Researcher: The target is a C_GCAxxG_C_C family protein from Bacteroidota, possibly just one domain of it.

Target sequence: MDKTEQAVALYKKDYHCSQSVFVSFCEEFGIGREQGFKLSKFAGAGFLWYGDFCGAITGALMIYGLKYAPGEKQDEFAEEIFFHVCNEHIRRFEKIHGSIKCRNLLDKDLSKEEELTEIRENDLFNLKCPGFVKDSAEILSQIIKETDERMLKFRSASE

Starting minibinder: MDENMTPHEKKSYEMLKRFVQILKDGDDEAEEELLREYKEHLKELKEKGIKNDIGNNFRFLDRGLR

How does the design sit?

Modeller: All structures and binding effects here are computed, not measured. Three binder helices meet a largely helical surface. On helix 1, Phe19, Val20 and Leu23 cover a hydrophobic patch around the target's Phe77 and Ile81, while Lys24 pairs with target Glu80. Helix 2 lies along target Phe154, with Asp28 and Glu31 forming salt bridges nearby. Helix 3 sets Phe58 and Phe60 against the same patch. Each variant is compared with the template, the best design so far.

Researcher: What happens with alanine in place of the binder's Leu16 and Glu31, and isoleucine in place of Leu23 and Lys39?

Modeller: That variant ranks worse. Ala31 gives up salt bridges to target Arg150 and Lys153, a plausible cost. Ile23 trades target His84 and Thr147 for Met151 as the binder shifts. Ala16 and Ile39 keep their predecessors' partners.

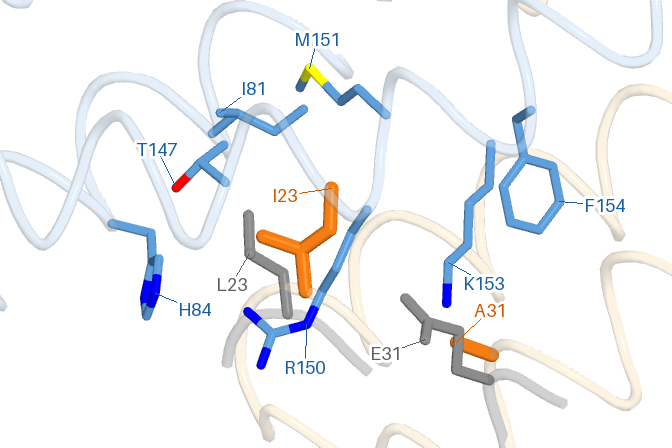
Isoleucine in place of Leu23 and alanine in place of Glu31 near target Ile81, Arg150 and Lys153, with old side chains gray, new ones orange and target residues blue. Dashes in these pictures mark polar contacts in a single prediction; the text goes by what most predictions agree on, which may be fewer bonds.

Researcher: And isoleucine in place of Val20, arginine in place of Leu23, aspartate in place of Glu31 and tyrosine in place of Phe60?

Modeller: Predicted binding is far weaker, and no reliable pose emerges. Arg23 may be unwelcome because it brings a charge where leucine lay against target Ile81.

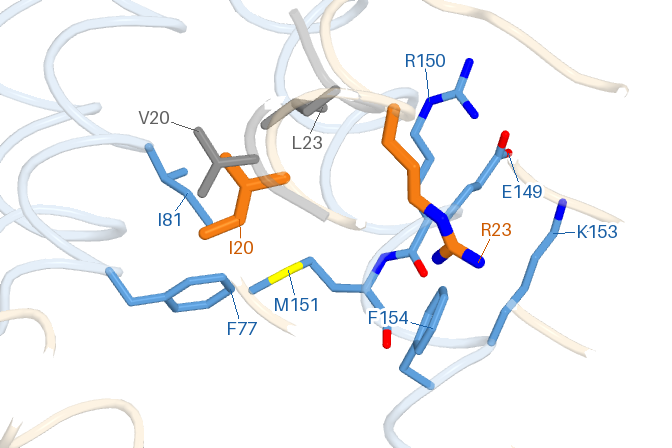
Arginine in place of Leu23 and isoleucine in place of Val20, overlaid on the template's pose near target Phe77, Ile81 and Arg150.

Researcher: What about asparagine in place of Asp28, methionine in place of Glu31, isoleucine in place of Leu34 and arginine in place of Leu61?

Modeller: It ranks far worse, with its placement uncertain. Both acids that paired with target Arg150 become neutral, which probably removes an electrostatic anchor.

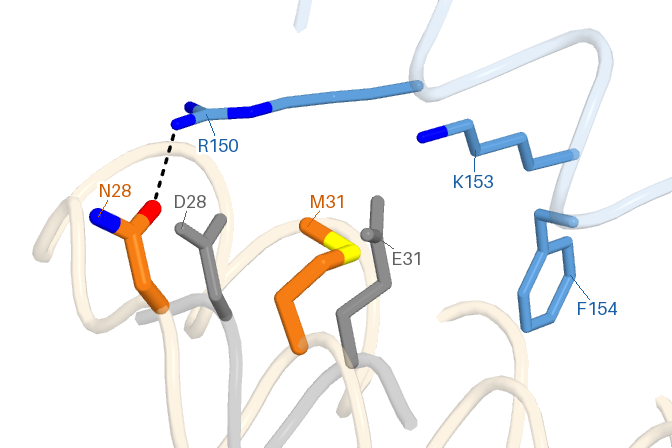
Methionine in place of Glu31 and asparagine in place of Asp28, with target Arg150, Lys153 and Phe154.

Researcher: Take methionine in place of Leu23, aspartate in place of Glu31, histidine in place of Tyr38 and isoleucine in place of Gly64.

Modeller: These are expected to reduce affinity. The shorter Asp31 keeps both salt bridges but stops packing against target Lys153 and Phe154. His38 exchanges target Ala157 for a hydrogen bond to Ser158. Met23 keeps leucine's partners and Ile64 newly reaches target Lys67, Tyr68 and Met151, so the contacts give no clear explanation.

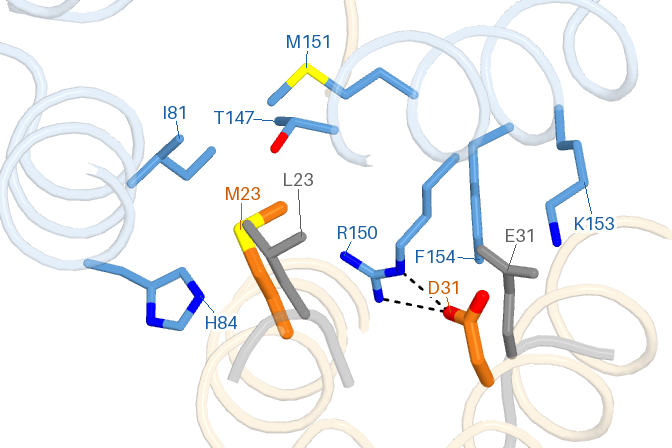
Methionine in place of Leu23 and aspartate in place of Glu31, with target Ile81, His84 and Arg150.

Researcher: How about glutamine in place of Leu16, methionine in place of Leu23 and Leu35, and glutamate in place of Lys24?

Modeller: Predicted binding is weaker. Reversing the charge at 24 breaks the salt bridge to target Glu80 and may repel it. Met23 loses target Thr147, and the binder's Asp28 lets go of target Arg150.

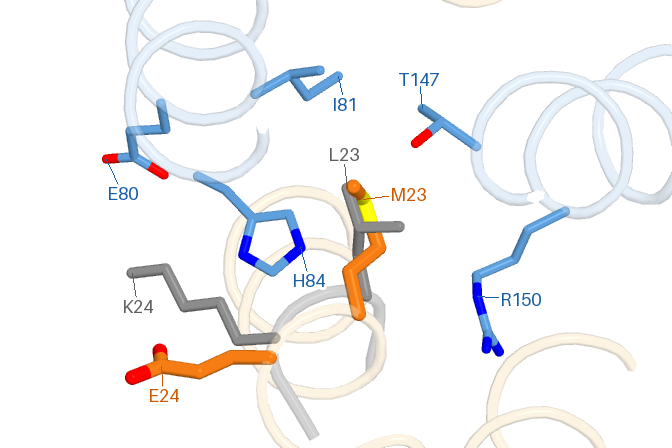
Methionine in place of Leu23 and glutamate in place of Lys24, with target Glu80, Ile81 and His84.

Researcher: Suppose we have tyrosine in place of Val20 and Leu65, arginine in place of Lys24 and leucine in place of Asn57?

Modeller: The variant ranks far worse and finds no dependable pose. Val20 sits against target Phe77 and Glu80, where a large ring may not fit. Leu65 had no stable contact to lose.

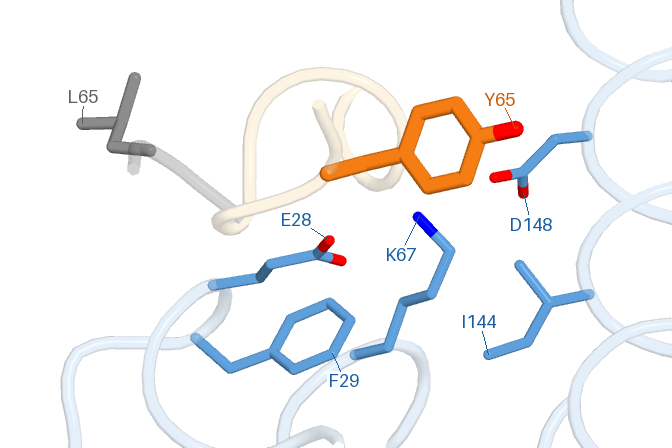
Tyrosine in place of Leu65, overlaid on the template's pose near target Phe29, Lys67 and Asp148.

Researcher: And histidine in place of Leu34, asparagine in place of Tyr38, methionine in place of Phe58 and leucine in place of Phe60?

Modeller: Expect reduced affinity. The binder moves, Met58 and Leu60 both lose target Phe77, and Leu60 also loses Ile81. Asn38 hydrogen-bonds to the backbone of target Phe154, but that apparently cannot offset the thinner hydrophobic cover.

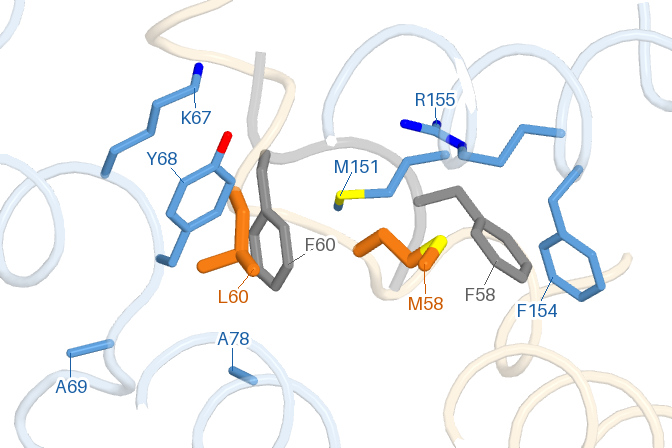
Leucine in place of Phe60 and methionine in place of Phe58, with target Tyr68, Met151 and Phe154.

Researcher: What of arginine in place of Tyr38, glutamine in place of Phe60, serine in place of Asp62 and lysine in place of Arg66?

Modeller: This ranks worse. Arg38 retains tyrosine's partners and adds a hydrogen bond, but polar Gln60 leaves the hydrophobic patch. In the shifted pose, the binder's Glu31 also loses its bridge to target Lys153. Either loss could contribute.

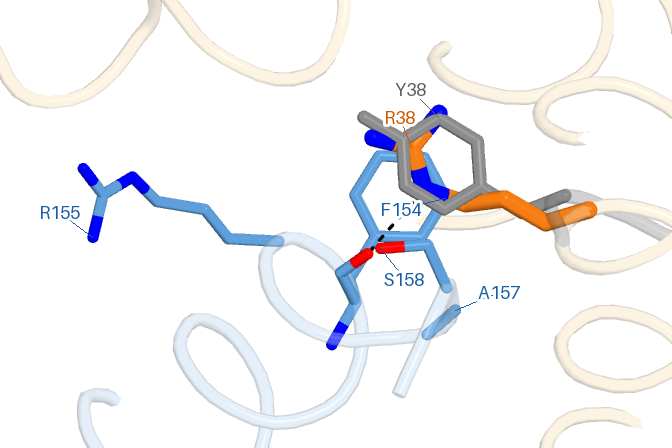
Arginine in place of Tyr38, with target Phe154, Ala157 and Ser158.

Researcher: Consider glutamate in place of Lys24, alanine in place of Leu35, serine in place of Asn52 and methionine in place of Arg66.

Modeller: Predicted binding is much weaker, with no trustworthy pose. The charge reversal beside target Glu80 returns, and alanine is probably too short to cover target Lys153 and Phe154 as Leu35 does.

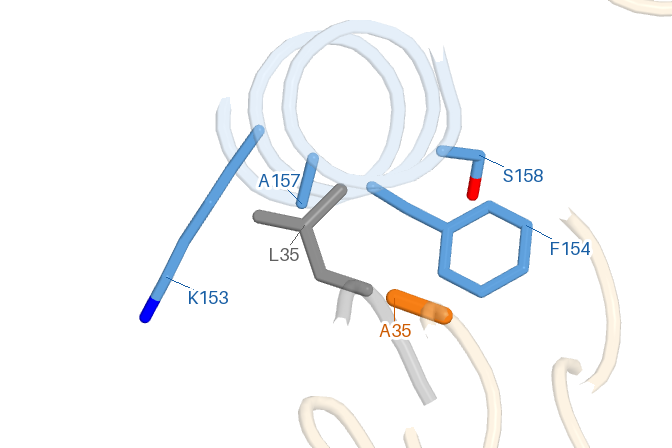
Alanine in place of Leu35, with target Lys153 and Phe154.

Researcher: What about isoleucine in place of Leu23, phenylalanine in place of Leu34, aspartate in place of Asn52 and tyrosine in place of Phe60?

Modeller: It ranks about the same, so the template stays. Phe34 still meets target Phe154, and Ile23 touches target Ile81 and Arg150. Tyr60 holds no lasting contact, but the shift brings the binder's Tyr13 onto target Phe77 and its Leu16 onto Phe154, perhaps compensating.

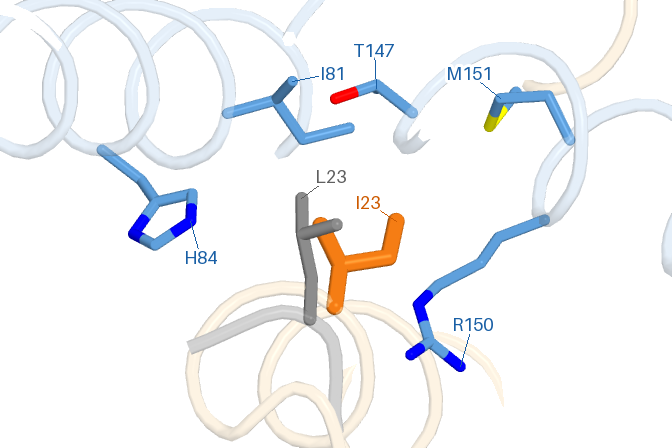
Isoleucine in place of Leu23, with target Ile81, Arg150 and Met151.

Researcher: And leucine in place of Phe19, isoleucine in place of Leu23, glutamate in place of Arg36 and methionine in place of Gly64?

Modeller: Predicted binding is stronger, and this becomes the template. Gly64 barely reached the target, whereas Met64 packs against target Tyr68, Ala78, Ile81 and Met151 and makes a backbone hydrogen bond to Lys67. Leu19 keeps only target Phe154, Ile23 rests on target Arg150 and Met151, and Glu36 stays off the interface. The binder resettles, with its Leu65 and Arg63 now engaged. Perhaps the smaller Leu19 lets flexible methionine fill the patch, though no mutation is isolated.

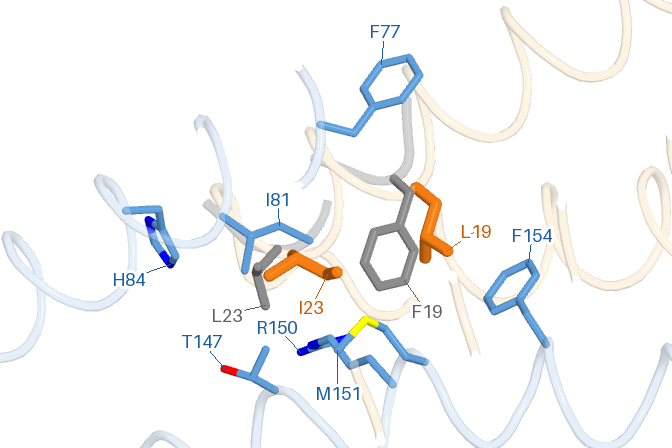
Isoleucine in place of Leu23 and leucine in place of Phe19, with target Ile81, Met151 and Phe154.

Researcher: From there, what about lysine in place of Val20, asparagine in place of Glu31, and tyrosine in place of Leu42 and Leu65?

Modeller: The variant ranks far worse and cannot be placed reliably. Lys20 puts a charge where valine meets target Phe77 and Ile81, Asn31 cannot form salt bridges, and Tyr65 may crowd leucine's new site by target Met151 and Leu152.

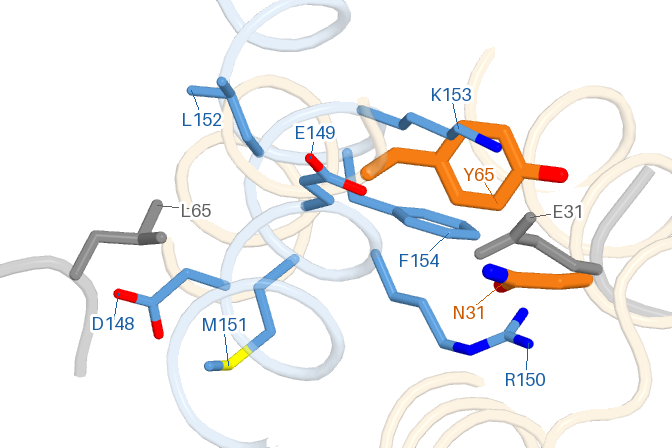
Tyrosine in place of Leu65 and asparagine in place of Glu31, overlaid on the template's pose near target Arg150, Met151 and Leu152.

Researcher: Take leucine in place of Met5, arginine in place of Leu16, tyrosine in place of Phe58 and glutamine in place of Met64.

Modeller: These are expected to reduce affinity sharply. Gln64 only grazes the target, losing methionine's packing and backbone hydrogen bond as the pose moves. Arg16 still touches target Phe77 and Tyr58 gains target Met151 and Phe154, so polarity at 64 is the likeliest cause.

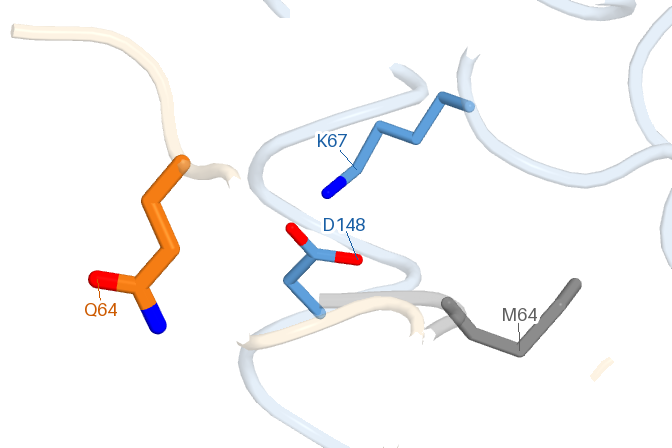
Glutamine in place of Met64, with the template overlaid on the new pose near target Lys67 and Asp148.

Researcher: How about histidine in place of Val20 and Ile23, aspartate in place of Leu35 and glutamate in place of Arg63?

Modeller: It ranks far worse, without a convincing pose. Hydrophobic interface residues turn polar, and Glu63 would likely repel target Asp75, which arginine paired with.

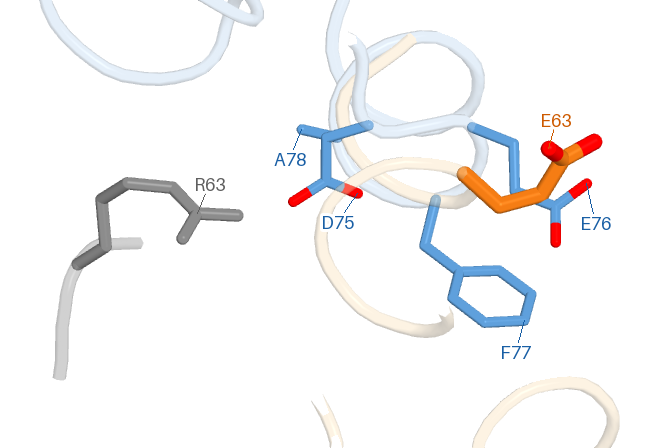
Glutamate in place of Arg63, overlaid on the template's pose near target Asp75 and Glu76.

Researcher: And leucine in place of Val20 and Phe60, glycine in place of Asp28 and proline in place of Leu65?

Modeller: Predicted binding is far weaker, and the pose is unresolved. Gly28 cannot pair with target Arg150, and proline may distort helix 3 where Leu65 meets target Met151 and Leu152. Every variant replacing Val20 has fared this badly, though always with other mutations.

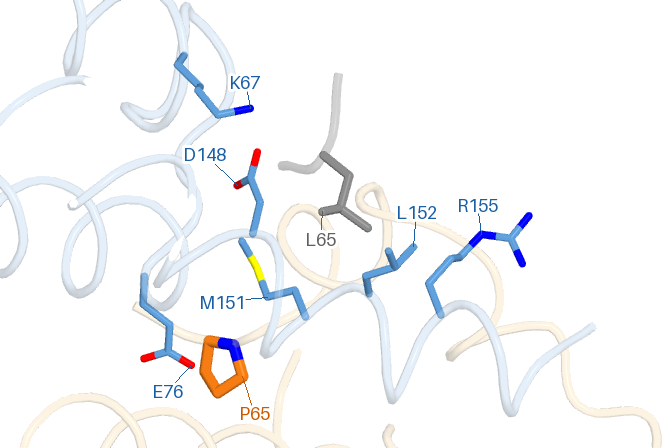
Proline in place of Leu65, overlaid on the template's pose near target Met151, Leu152 and Arg155.

Researcher: What about alanine in place of Leu16, leucine in place of His41, threonine in place of Ile54 and methionine in place of Asn57?

Modeller: This is expected to enhance affinity, and it becomes the template. Asn57 had no steady partner in the previous template, while Met57 packs against target Phe154, which may explain the gain. Ala16 still touches target Phe77, and Leu41 and Thr54 remain off the interface. The binder's Ile23 regains target Ile81, although its Tyr38 loses a hydrogen bond to target Ser158.

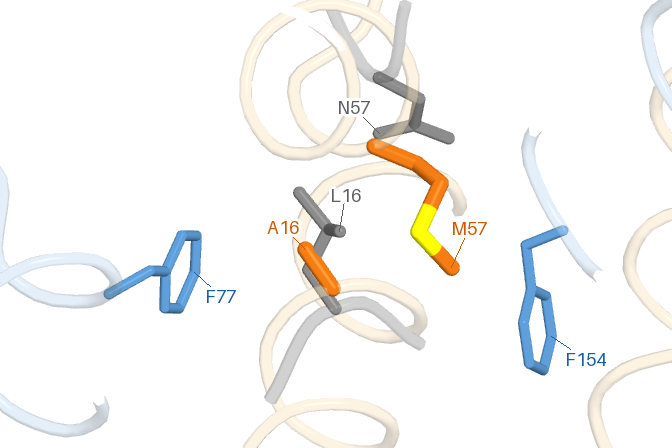
Alanine in place of Leu16 and methionine in place of Asn57, with target Phe77 and Phe154.

Researcher: Which design is best overall?

Modeller: That one, which combines both accepted sets of mutations. It ranks far better than the start, with a confidently predicted interface.

Final sequence: MDENMTPHEKKSYEMAKRLVQIIKDGDDEAEEELLEEYKELLKELKEKGIKNDTGNMFRFLDRMLR

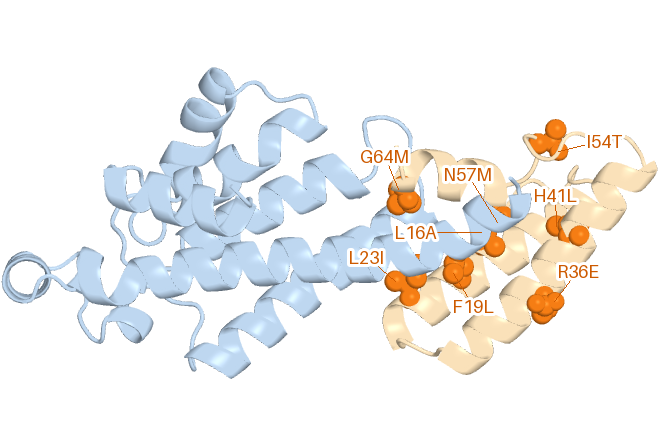
The final complex, with the target pale blue, the binder pale orange and side chains that differ from the start as orange spheres.

Researcher: So what does this target want?

Modeller: The predictions favor hydrophobic cover over its Phe77, Ile81, Met151 and Phe154. The binder supplies compact Val20 and Ile23, leucines at 19, 34 and 35, aromatic Tyr38 and Phe60, and Met57, Leu61, Met64 and Leu65 along helix 3. Alanine suffices at 16. Around the patch, they favor complementary charges: binder Lys24 for target Glu80, binder Arg63 for target Asp75, and binder Asp28 and Glu31 for target Arg150, with Glu31 also reaching Lys153.

Since mutations always come in groups, each preference is an inference. The predictions argue against removing or reversing those charges, enlarging position 20, placing polar side chains at 23, 35 or 64, and putting tyrosine or proline at 65.